Side-chain swaps in a nanobody against a DUF86 protein

The target was a DUF86 domain-containing protein from unclassified Halobacteriales.

Target sequence: MTDRTVAAEKLRLVDQYTDELREMRDVPRDEYLADVMRQRAVERSFMNAIQACIDIAEHVRATEGLAPDGTSKEAVEALGDAGIVSAETESRLIEAVGFRNVLAHRYGSIDHDVVYDLLHEDVAWLERFKREVARWLAE

Starting nanobody, numbered sequentially along the chain: EVQLQASGGGLVQAGGSLRLSCAASRSISDFMANGWYRQAPGKQRELVASIFDDGVLEYPDSVKGRFAISRDNAENTVYLQMNSLKPEDTAVYYCNTYSLDDGSFWGQGTQVTVSS

Structure prediction before any mutation:
């Protein structure tokens, strides 16, 4: 509550990486599947956007005294419990924590068809997260 | 620093309309969010409308369909059109802005009183 500058700085990163994802999605699936450089850039932007959201959740949990220090999932749940993010956004961010872990740890082969689907369907929740946090910061 | 001037409040009969204005001291096109809130005596302040930089509008159920937020970037002004007013809409109405660079700024309130 007393210092929301860190949350705002991380929200700027969410905004930036979400814009990058929107710019990179305007390609046919066959072209995406053949373009290793684009695949890597998309994966990096997803990982960075999701990490910025997690960082916001962990920071806000700590500074607002919402829950004991714990897992990233628990920090996201604390935001939802406090009404800072909607239940829909909470649920999607919890799923995204798992996806970010896959990207960060390079577990096996990444399924580029799935990433392409997420690129075209899943960016909307990042926009919603941004709006919900911005509304909270505005208050 | 951003200065906001809210105006347009007053006394109106139930079923009537009012249009609130919030003039900003500088360009509103840079703001990530603009909002209208209200606070009745003895109640917590509550959101009644938001408009975001991506054009998304948000309203709580209590005013959805009756209130409309808009902005005019050329005039640096955010509006709240309030239709079909009810006595329970009586409150002080505040506008605010949020940007990542400047943070949150609030206007002074404007009183809206809806008589039955």
């Amino acid at each position: 509550m007393t210092d929301r500058t860190v949350a705002a700085e991380k929200l700027r990163l969410v905004d930036q990486y979400t814009d990058e994802l929107r710019e990179m999605r305007d390609v046919p699936r066959d072209e995406y599947l053949a373009d290793v450089m684009r695949q890597r850039a998309v994966e990096r932007s997803f990982m960075n956007a999701i990490q910025a959201c997690i960082d916001i959740a962990e920071h806000v949990r700590a500074t607002e005294g919402l829950a004991p220090d714990g897992t990233s999932k628990e920090a996201v749940e604390a935001l939802g419990d406090a009404g800072i993010v909607s239940a829909e956004t909470e649920s999607r961010l919890i799923e995204a924590v798992g996806f970010r872990n896959v990207l960060a740890h390079r577990y096996g082969s990444i399924d580029h068809d799935v990433v392409y689907d997420l690129l075209h369907e899943d960016v909307a929740w990042l926009e919603r997260f941004k709006r919900e946090v911005a509304r909270w910061l505005a208050e | 620093e951003v200065q906001l001037q809210a105006s347009g409040g007053g006394l109106v009969q139930a079923g009537g309309s009012l249009r609130l204005s919030c003039a900003a001291s500088r360009s509103i096109s840079d703001f990530m969010a603009n909002g209208w809130y209200r606070q009745a005596p003895g109640k917590q302040r509550e959101l009644v409308a938001s408009i975001f930089d991506d054009g998304v509008l948000e309203y709580p159920d209590s005013v959805k369909g009756r209130f409309a937020i808009s902005r005019d970037n050329a005039e640096n002004t955010v509006y709240l059109q309030m239709n079909s007013l009810k006595p329970e809409d009586t409150a002080v109405y505040y506008c605010n802005t949020y940007s990542l660079d400047d943070g949150s700024f609030w206007g002074q309130g404007t009183q809206v009183t809806v008589s039955s």

All structures and binding outcomes here were computed, and none was measured in an experiment.

The first mutant, D53L, replaced a CDR2 aspartate that formed a salt bridge with the target's Lys130. Predicted affinity decreased sharply, and the nanobody could not be placed with confidence. Leucine is similar in size but uncharged, so the lost pairing with lysine was the likely cause. The starting sequence remained the working design.

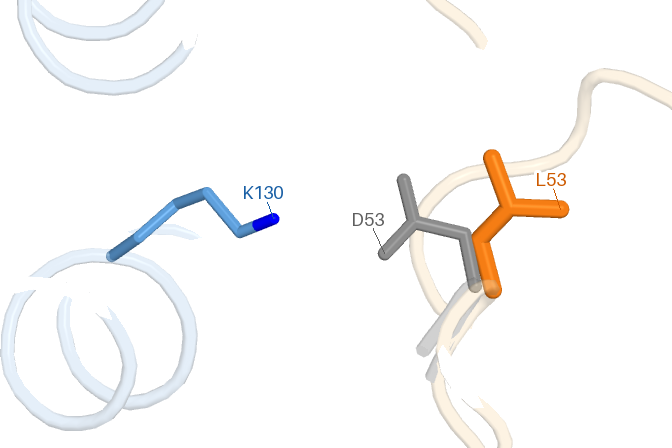
D53L laid onto the earlier pose near Lys130, with the old side chain gray, the new one orange and target residues blue. Each close-up shows one of several predicted models, with close polar atoms joined by dashes; the text follows the consensus of the predictions, so the two can differ.

F52Y changed the neighbouring CDR2 residue, whose ring lay against the target's Arg131. Predicted binding was stronger, and this became the working design. Tyr52 kept that contact and added a hydrogen bond to the target's Arg135, while the nanobody's Ser50 and Tyr37 gained hydrogen bonds to Arg135 and Glu139, respectively. The hydroxyl probably suited this polar patch without disturbing the ring's fit.

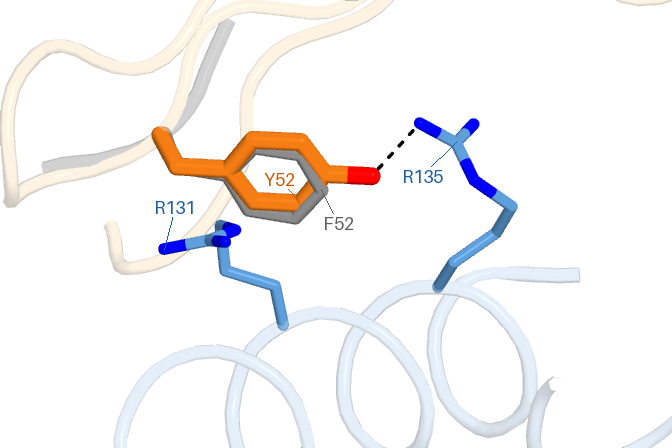
F52Y with the target's Arg131 and Arg135.

N34M altered a CDR1 asparagine that had no consistent contact with the target. The modelled interaction got stronger, and the swap was kept. Met34 hydrogen-bonded through its backbone to the target's Arg135, and the nanobody's Asn96 also reached that arginine. Since the methionine side chain made neither bond, it may have helped indirectly by settling the surrounding structure.

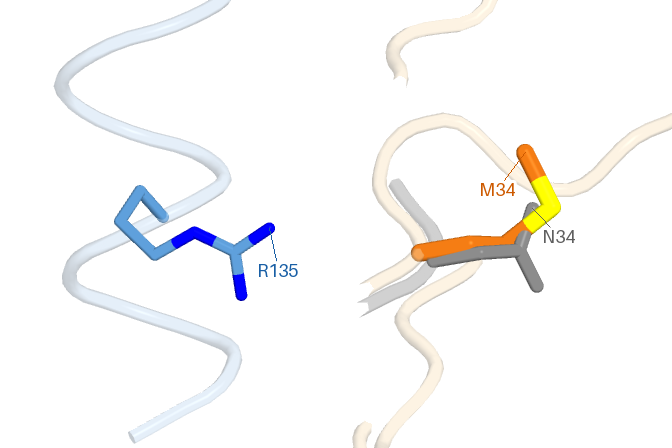
N34M with the target's Arg135.

In CDR3, L100F enlarged a leucine that rested against the target's Ala8, Leu11 and Arg12. Predicted affinity decreased, so the working design kept leucine. Phe100 touched Leu11, Arg12 and Asp15 but not Ala8. The nanobody's Met32 lost contact with Leu11 and Ala134, and its Tyr98 with Ala134, suggesting that the ring displaced these neighbours.

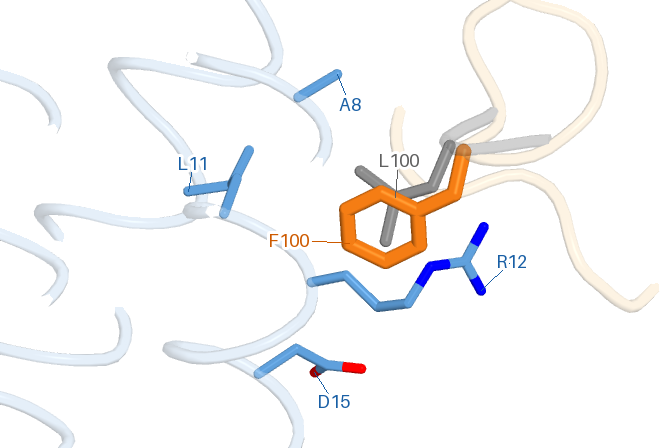
L100F with the target's Ala8, Leu11, Arg12 and Asp15.

The next mutant combined Y52Q, D101Q and S104L. Tyr52 had lain against the target's Arg131. In CDR3, Asp101 had paired with Arg12, and Ser104 had touched Ala138 and hydrogen-bonded to its backbone. Predicted binding was much weaker, with no reliable docking, and the mutant was dropped. A ring, a charge and a small hydrogen-bonding side chain had gone together, so no one loss could be blamed.

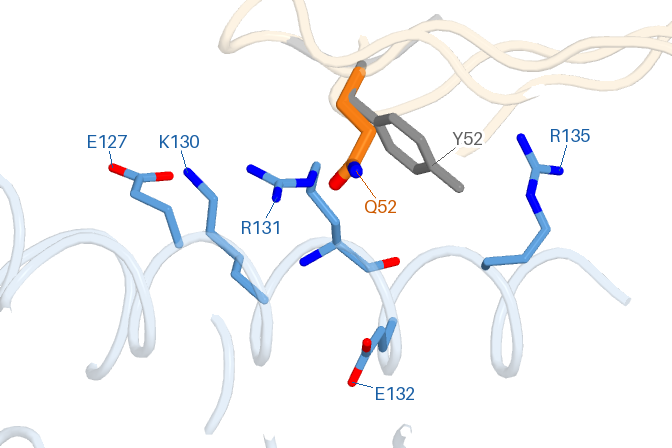
Y52Q laid onto the earlier pose beside the target's Glu127, Lys130, Arg131, Glu132 and Arg135.

N96Q, Y98R and S104A all fell in CDR3. Asn96 and Ser104 had hydrogen-bonded to the backbone of the target's Ala138, Asn96 also to Arg135, and Tyr98 had covered Ala134, Leu137 and Ala138. The modelled interaction got far weaker, and the working design stood. No trustworthy pose emerged. Arginine was plausibly a poor match for that nonpolar patch, though the other swaps could also have broken hydrogen bonds.

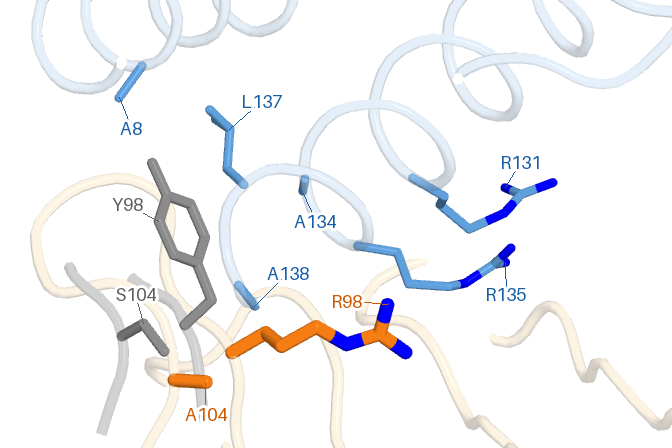
Y98R and S104A with the target's Ala8, Arg131, Ala134, Arg135, Leu137 and Ala138.

D53S returned to Asp53, which in the working design's model sat near the like-charged Asp15 of the target. Predicted affinity fell steeply, and aspartate stayed. Ser53 made no lasting contact. Relieving the apparent repulsion evidently did not make up for losing the carboxylate. As with leucine, the inability to pair with Lys130 was a possible reason, although that bridge was not present in every aspartate model.

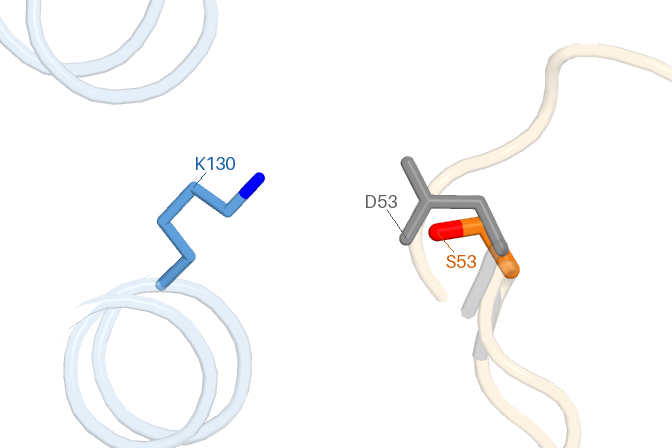
D53S with the target's Lys130.

M32I, Y98F and L100F were then made together. Met32 in CDR1 had touched the target's Leu11 and Ala134, Tyr98 had covered Ala134, Leu137 and Ala138, and Leu100 had met Ala8, Leu11 and Arg12. Predicted affinity increased, and all three swaps entered the working design. Ile32 lay against Lys130, Phe98 added Ala8 to the tyrosine's contacts, and Phe100 touched Leu11, Arg12 and Asp15. The nanobody's Ala33 also met Ala134, and its Tyr52 lay against Arg135. L100F alone had been unfavourable, so its new neighbours may have accommodated the ring or outweighed its cost.

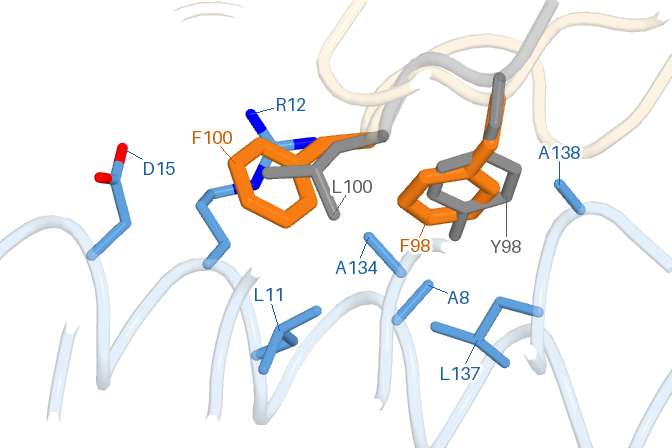
Y98F and L100F with the target's Ala8, Leu11, Arg12, Asp15, Ala134, Leu137 and Ala138.

Another mutant carried Y52M, D54E and N96I. Tyr52 had rested against the target's Arg131 and Arg135, Asp54 in CDR2 had bridged to Arg131 while close to Glu127, and Asn96 had bonded to Arg135 and the Ala138 backbone. Predicted binding was far weaker, and the swaps were discarded. The nanobody moved to a different pose, with Met52 against the target's Arg40 and Arg44, Glu54 bonded to Arg44 and Asn48, and Ile96 against Met37. The swaps had probably undermined the original site, and the new contacts did not compensate.

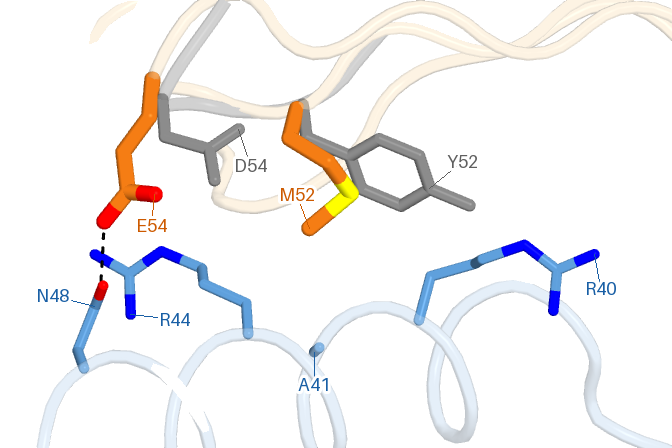
Y52M and D54E, with the old binder laid onto the new pose, beside the target's Arg40, Ala41, Arg44 and Asn48.

A33M, N96Y and D101E each enlarged a side chain. Ala33 in CDR1 had touched the target's Ala134, Asn96 had bonded to Arg135 and Ala138, and Asp101 had paired with Arg12. The modelled interaction weakened greatly, leaving the working design unchanged. Met33 lay against Arg135, Tyr96 against Ala138, and Glu101 only grazed Arg12. Arg135 gained a salt bridge to the nanobody's Glu58 but lost its hydrogen bonds to Met34, Tyr37 and Ser50. The added bulk may have pushed the arginine out of that network.

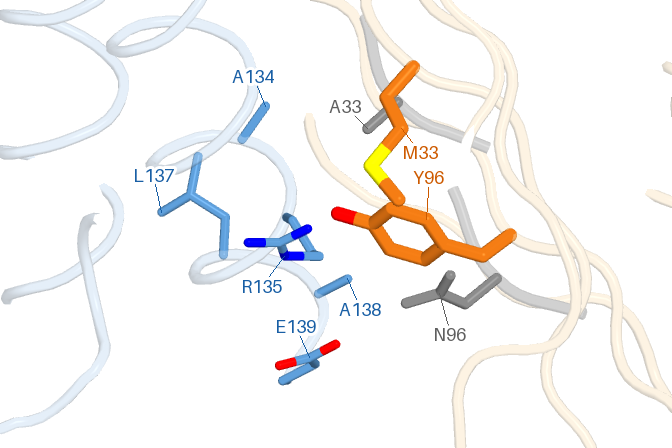
N96Y and A33M with the target's Ala134, Arg135, Leu137, Ala138 and Glu139.

M34P replaced the methionine whose backbone bonded to the target's Arg135. Predicted affinity was essentially unchanged, and Met34 was retained. Pro34 preserved the bond, and the backbone of the nanobody's Ala33 added another to the same arginine. Proline still offers a carbonyl oxygen, which fitted the idea that this position worked mainly through its backbone.

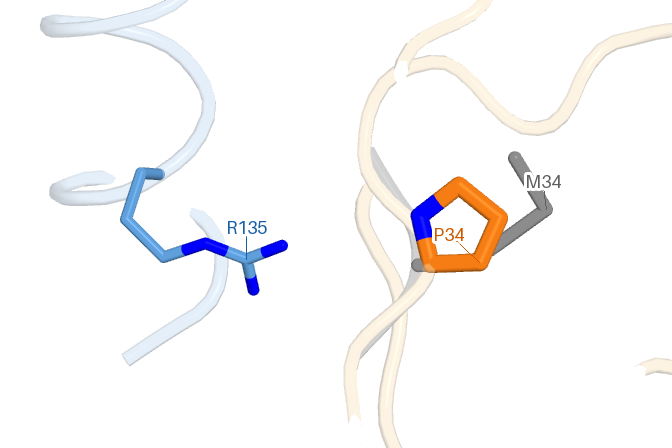
M34P with the target's Arg135.

D54E, N96K and S104A altered the aspartate paired with the target's Arg131 and the asparagine and serine that held the Ala138 backbone. Predicted binding was much weaker, and none was adopted. The model found no dependable placement. A lysine at 96 might have repelled the target's nearby Arg135, but its effect was not isolated.

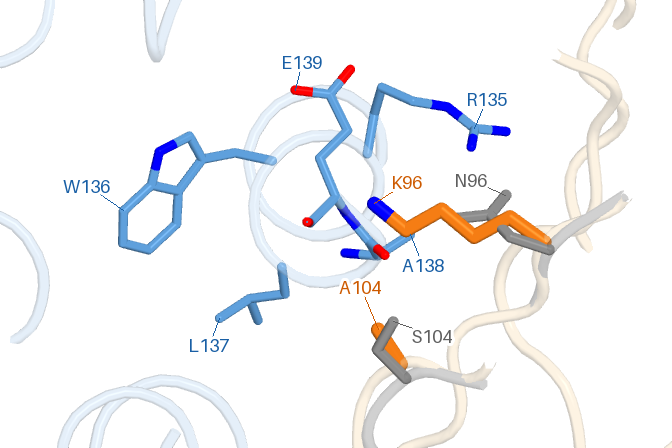
N96K and S104A laid onto the earlier pose beside the target's Arg135, Trp136, Leu137, Ala138 and Glu139.

F100A removed the ring that contacted the target's Leu11, Arg12 and Asp15. A large decrease in predicted affinity followed, so phenylalanine stayed. Ala100 reached only Arg12, and the nanobody's Ala33 lost touch with Ala134. A methyl group was probably too small to cover a surface that both leucine and phenylalanine had reached.

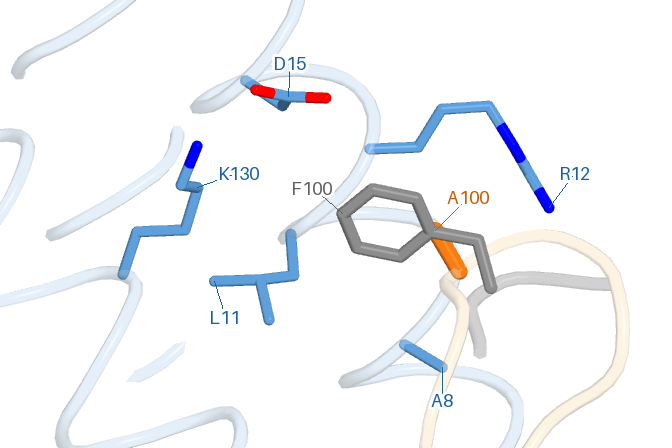
F100A with the target's Ala8, Leu11, Arg12, Asp15 and Lys130.

Y52E put an acid in place of the ring lying against the target's Arg131 and Arg135. The modelled interaction got much weaker, and the working design kept tyrosine. The complex had no well-defined pose. Although glutamate could in principle pair with arginine, these arginines seemed to prefer a flat aromatic surface, and the target's nearby Glu127 and Glu132 may have opposed more negative charge.

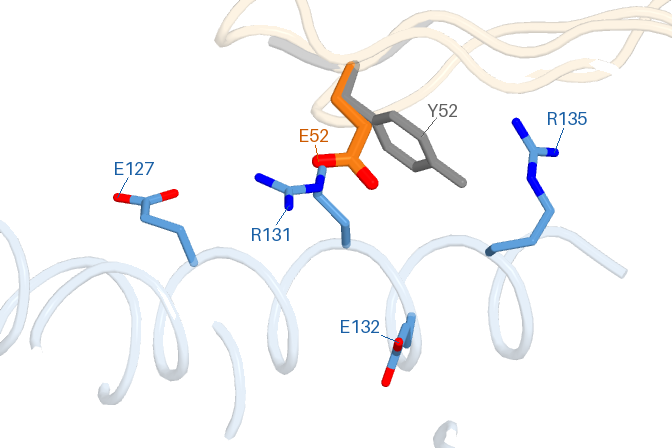
Y52E laid onto the earlier pose beside the target's Glu127, Arg131, Glu132 and Arg135.

S50Q, D53Q and D54Y reworked CDR2, where Ser50 had hydrogen-bonded to the target's Arg135 and the aspartates had bridged to Lys130 and Arg131. Predicted affinity dropped heavily, and the mutant was set aside. Its placement was too uncertain to read contacts from. Removing both charges was a plausible cause, consistent with the single swaps at 53.

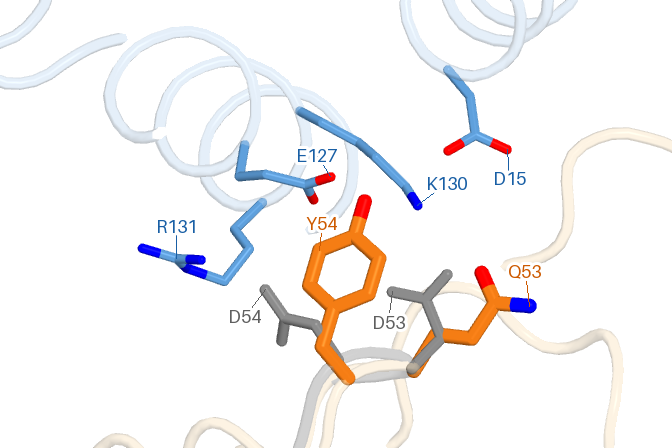
D54Y and D53Q laid onto the earlier pose beside the target's Asp15, Glu127, Lys130 and Arg131.

F100M, D101E and S104I changed the CDR3 ring against the target's Leu11, Arg12 and Asp15, the aspartate paired with Arg12, and the serine bonded to Ala138. Predicted binding was far weaker, and the working design was kept. With no convincing pose, the cause stayed unresolved, though isoleucine could not have supplied serine's hydroxyl.

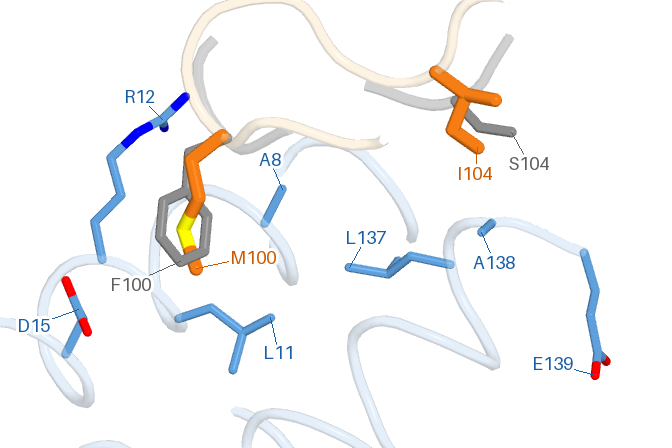
F100M and S104I with the target's Ala8, Leu11, Arg12, Asp15, Leu137, Ala138 and Glu139.

I32M, D53S and S104A replaced the isoleucine and aspartate that met the target's Lys130, along with the serine at Ala138. The modelled interaction became much weaker, and nothing was carried forward. Met32 just brushed Ala134, Ser53 had no stable partner, and Ala104 touched Ala138 without the hydrogen bond. Arg135 again traded the nanobody's Met34, Tyr37 and Ser50 for Glu58. D53S had been costly by itself and may have accounted for much of this.

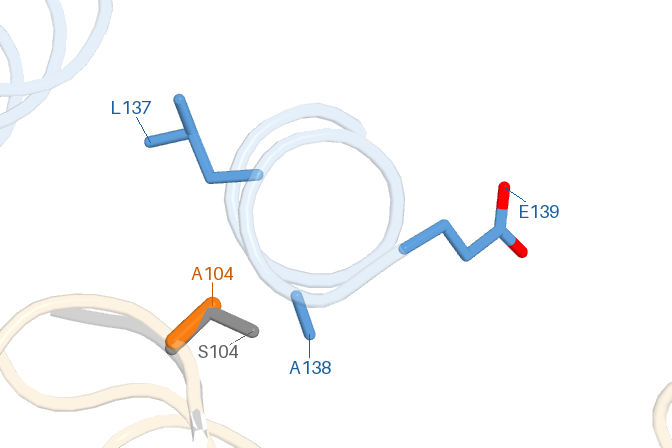
S104A with the target's Leu137, Ala138 and Glu139.

Y52F, V56I and F100L restored two starting residues and enlarged a CDR2 valine. Tyr52 had contacted the target's Arg131 and Arg135, Val56 had touched Arg131, and Phe100 had met Leu11, Arg12 and Asp15. Predicted affinity decreased greatly, and the mutant was dropped. It could not be docked reliably, although Phe52 and Leu100 had both been accommodated earlier. Undoing F52Y, crowding at 56 or a mismatch between leucine and its new neighbours could each have contributed.

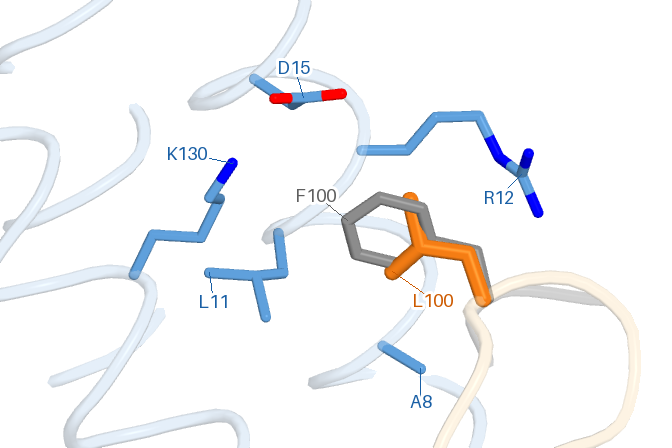
F100L with the target's Ala8, Leu11, Arg12, Asp15 and Lys130.

The best design overall carried M32I, N34M, F52Y, Y98F and L100F. Its interface was modelled with confidence, and its predicted binding was far stronger than that of the starting nanobody.

Final sequence: EVQLQASGGGLVQAGGSLRLSCAASRSISDFIAMGWYRQAPGKQRELVASIYDDGVLEYPDSVKGRFAISRDNAENTVYLQMNSLKPEDTAVYYCNTFSFDDGSFWGQGTQVTVSS

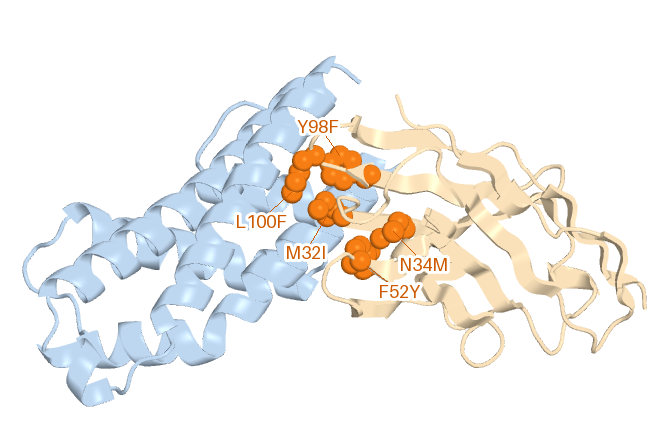
The final complex, with the target pale blue, the nanobody pale orange and side chains that differ from the start as orange spheres.

The predictions favoured a binder that met this target's basic helical face with acids and rings. Aspartates at nanobody positions 53, 54 and 101 paired with the target's Lys130, Arg131 and Arg12, though only Asp53 was tested alone. Tyrosine was preferred at 52, against Arg131 and Arg135. Arg135 also took hydrogen bonds from the nanobody's Tyr37, Ser50, Asn96 and the backbone at 34, where methionine and proline served about equally. Compact polar residues at 96 and 104 held the target's Ala138 backbone, although they were only ever changed in combinations.

The target's patch of Ala8, Leu11, Ala134, Leu137 and Ala138 favoured large hydrophobic side chains at nanobody positions 98 and 100, with Phe100 succeeding only alongside Ile32 and Phe98. The clearest things to avoid were neutralising Asp53, replacing the ring at 52 with an acid and shrinking 100 to alanine. Less directly, the predictions also disfavoured added bulk or positive charge around the target's Arg135.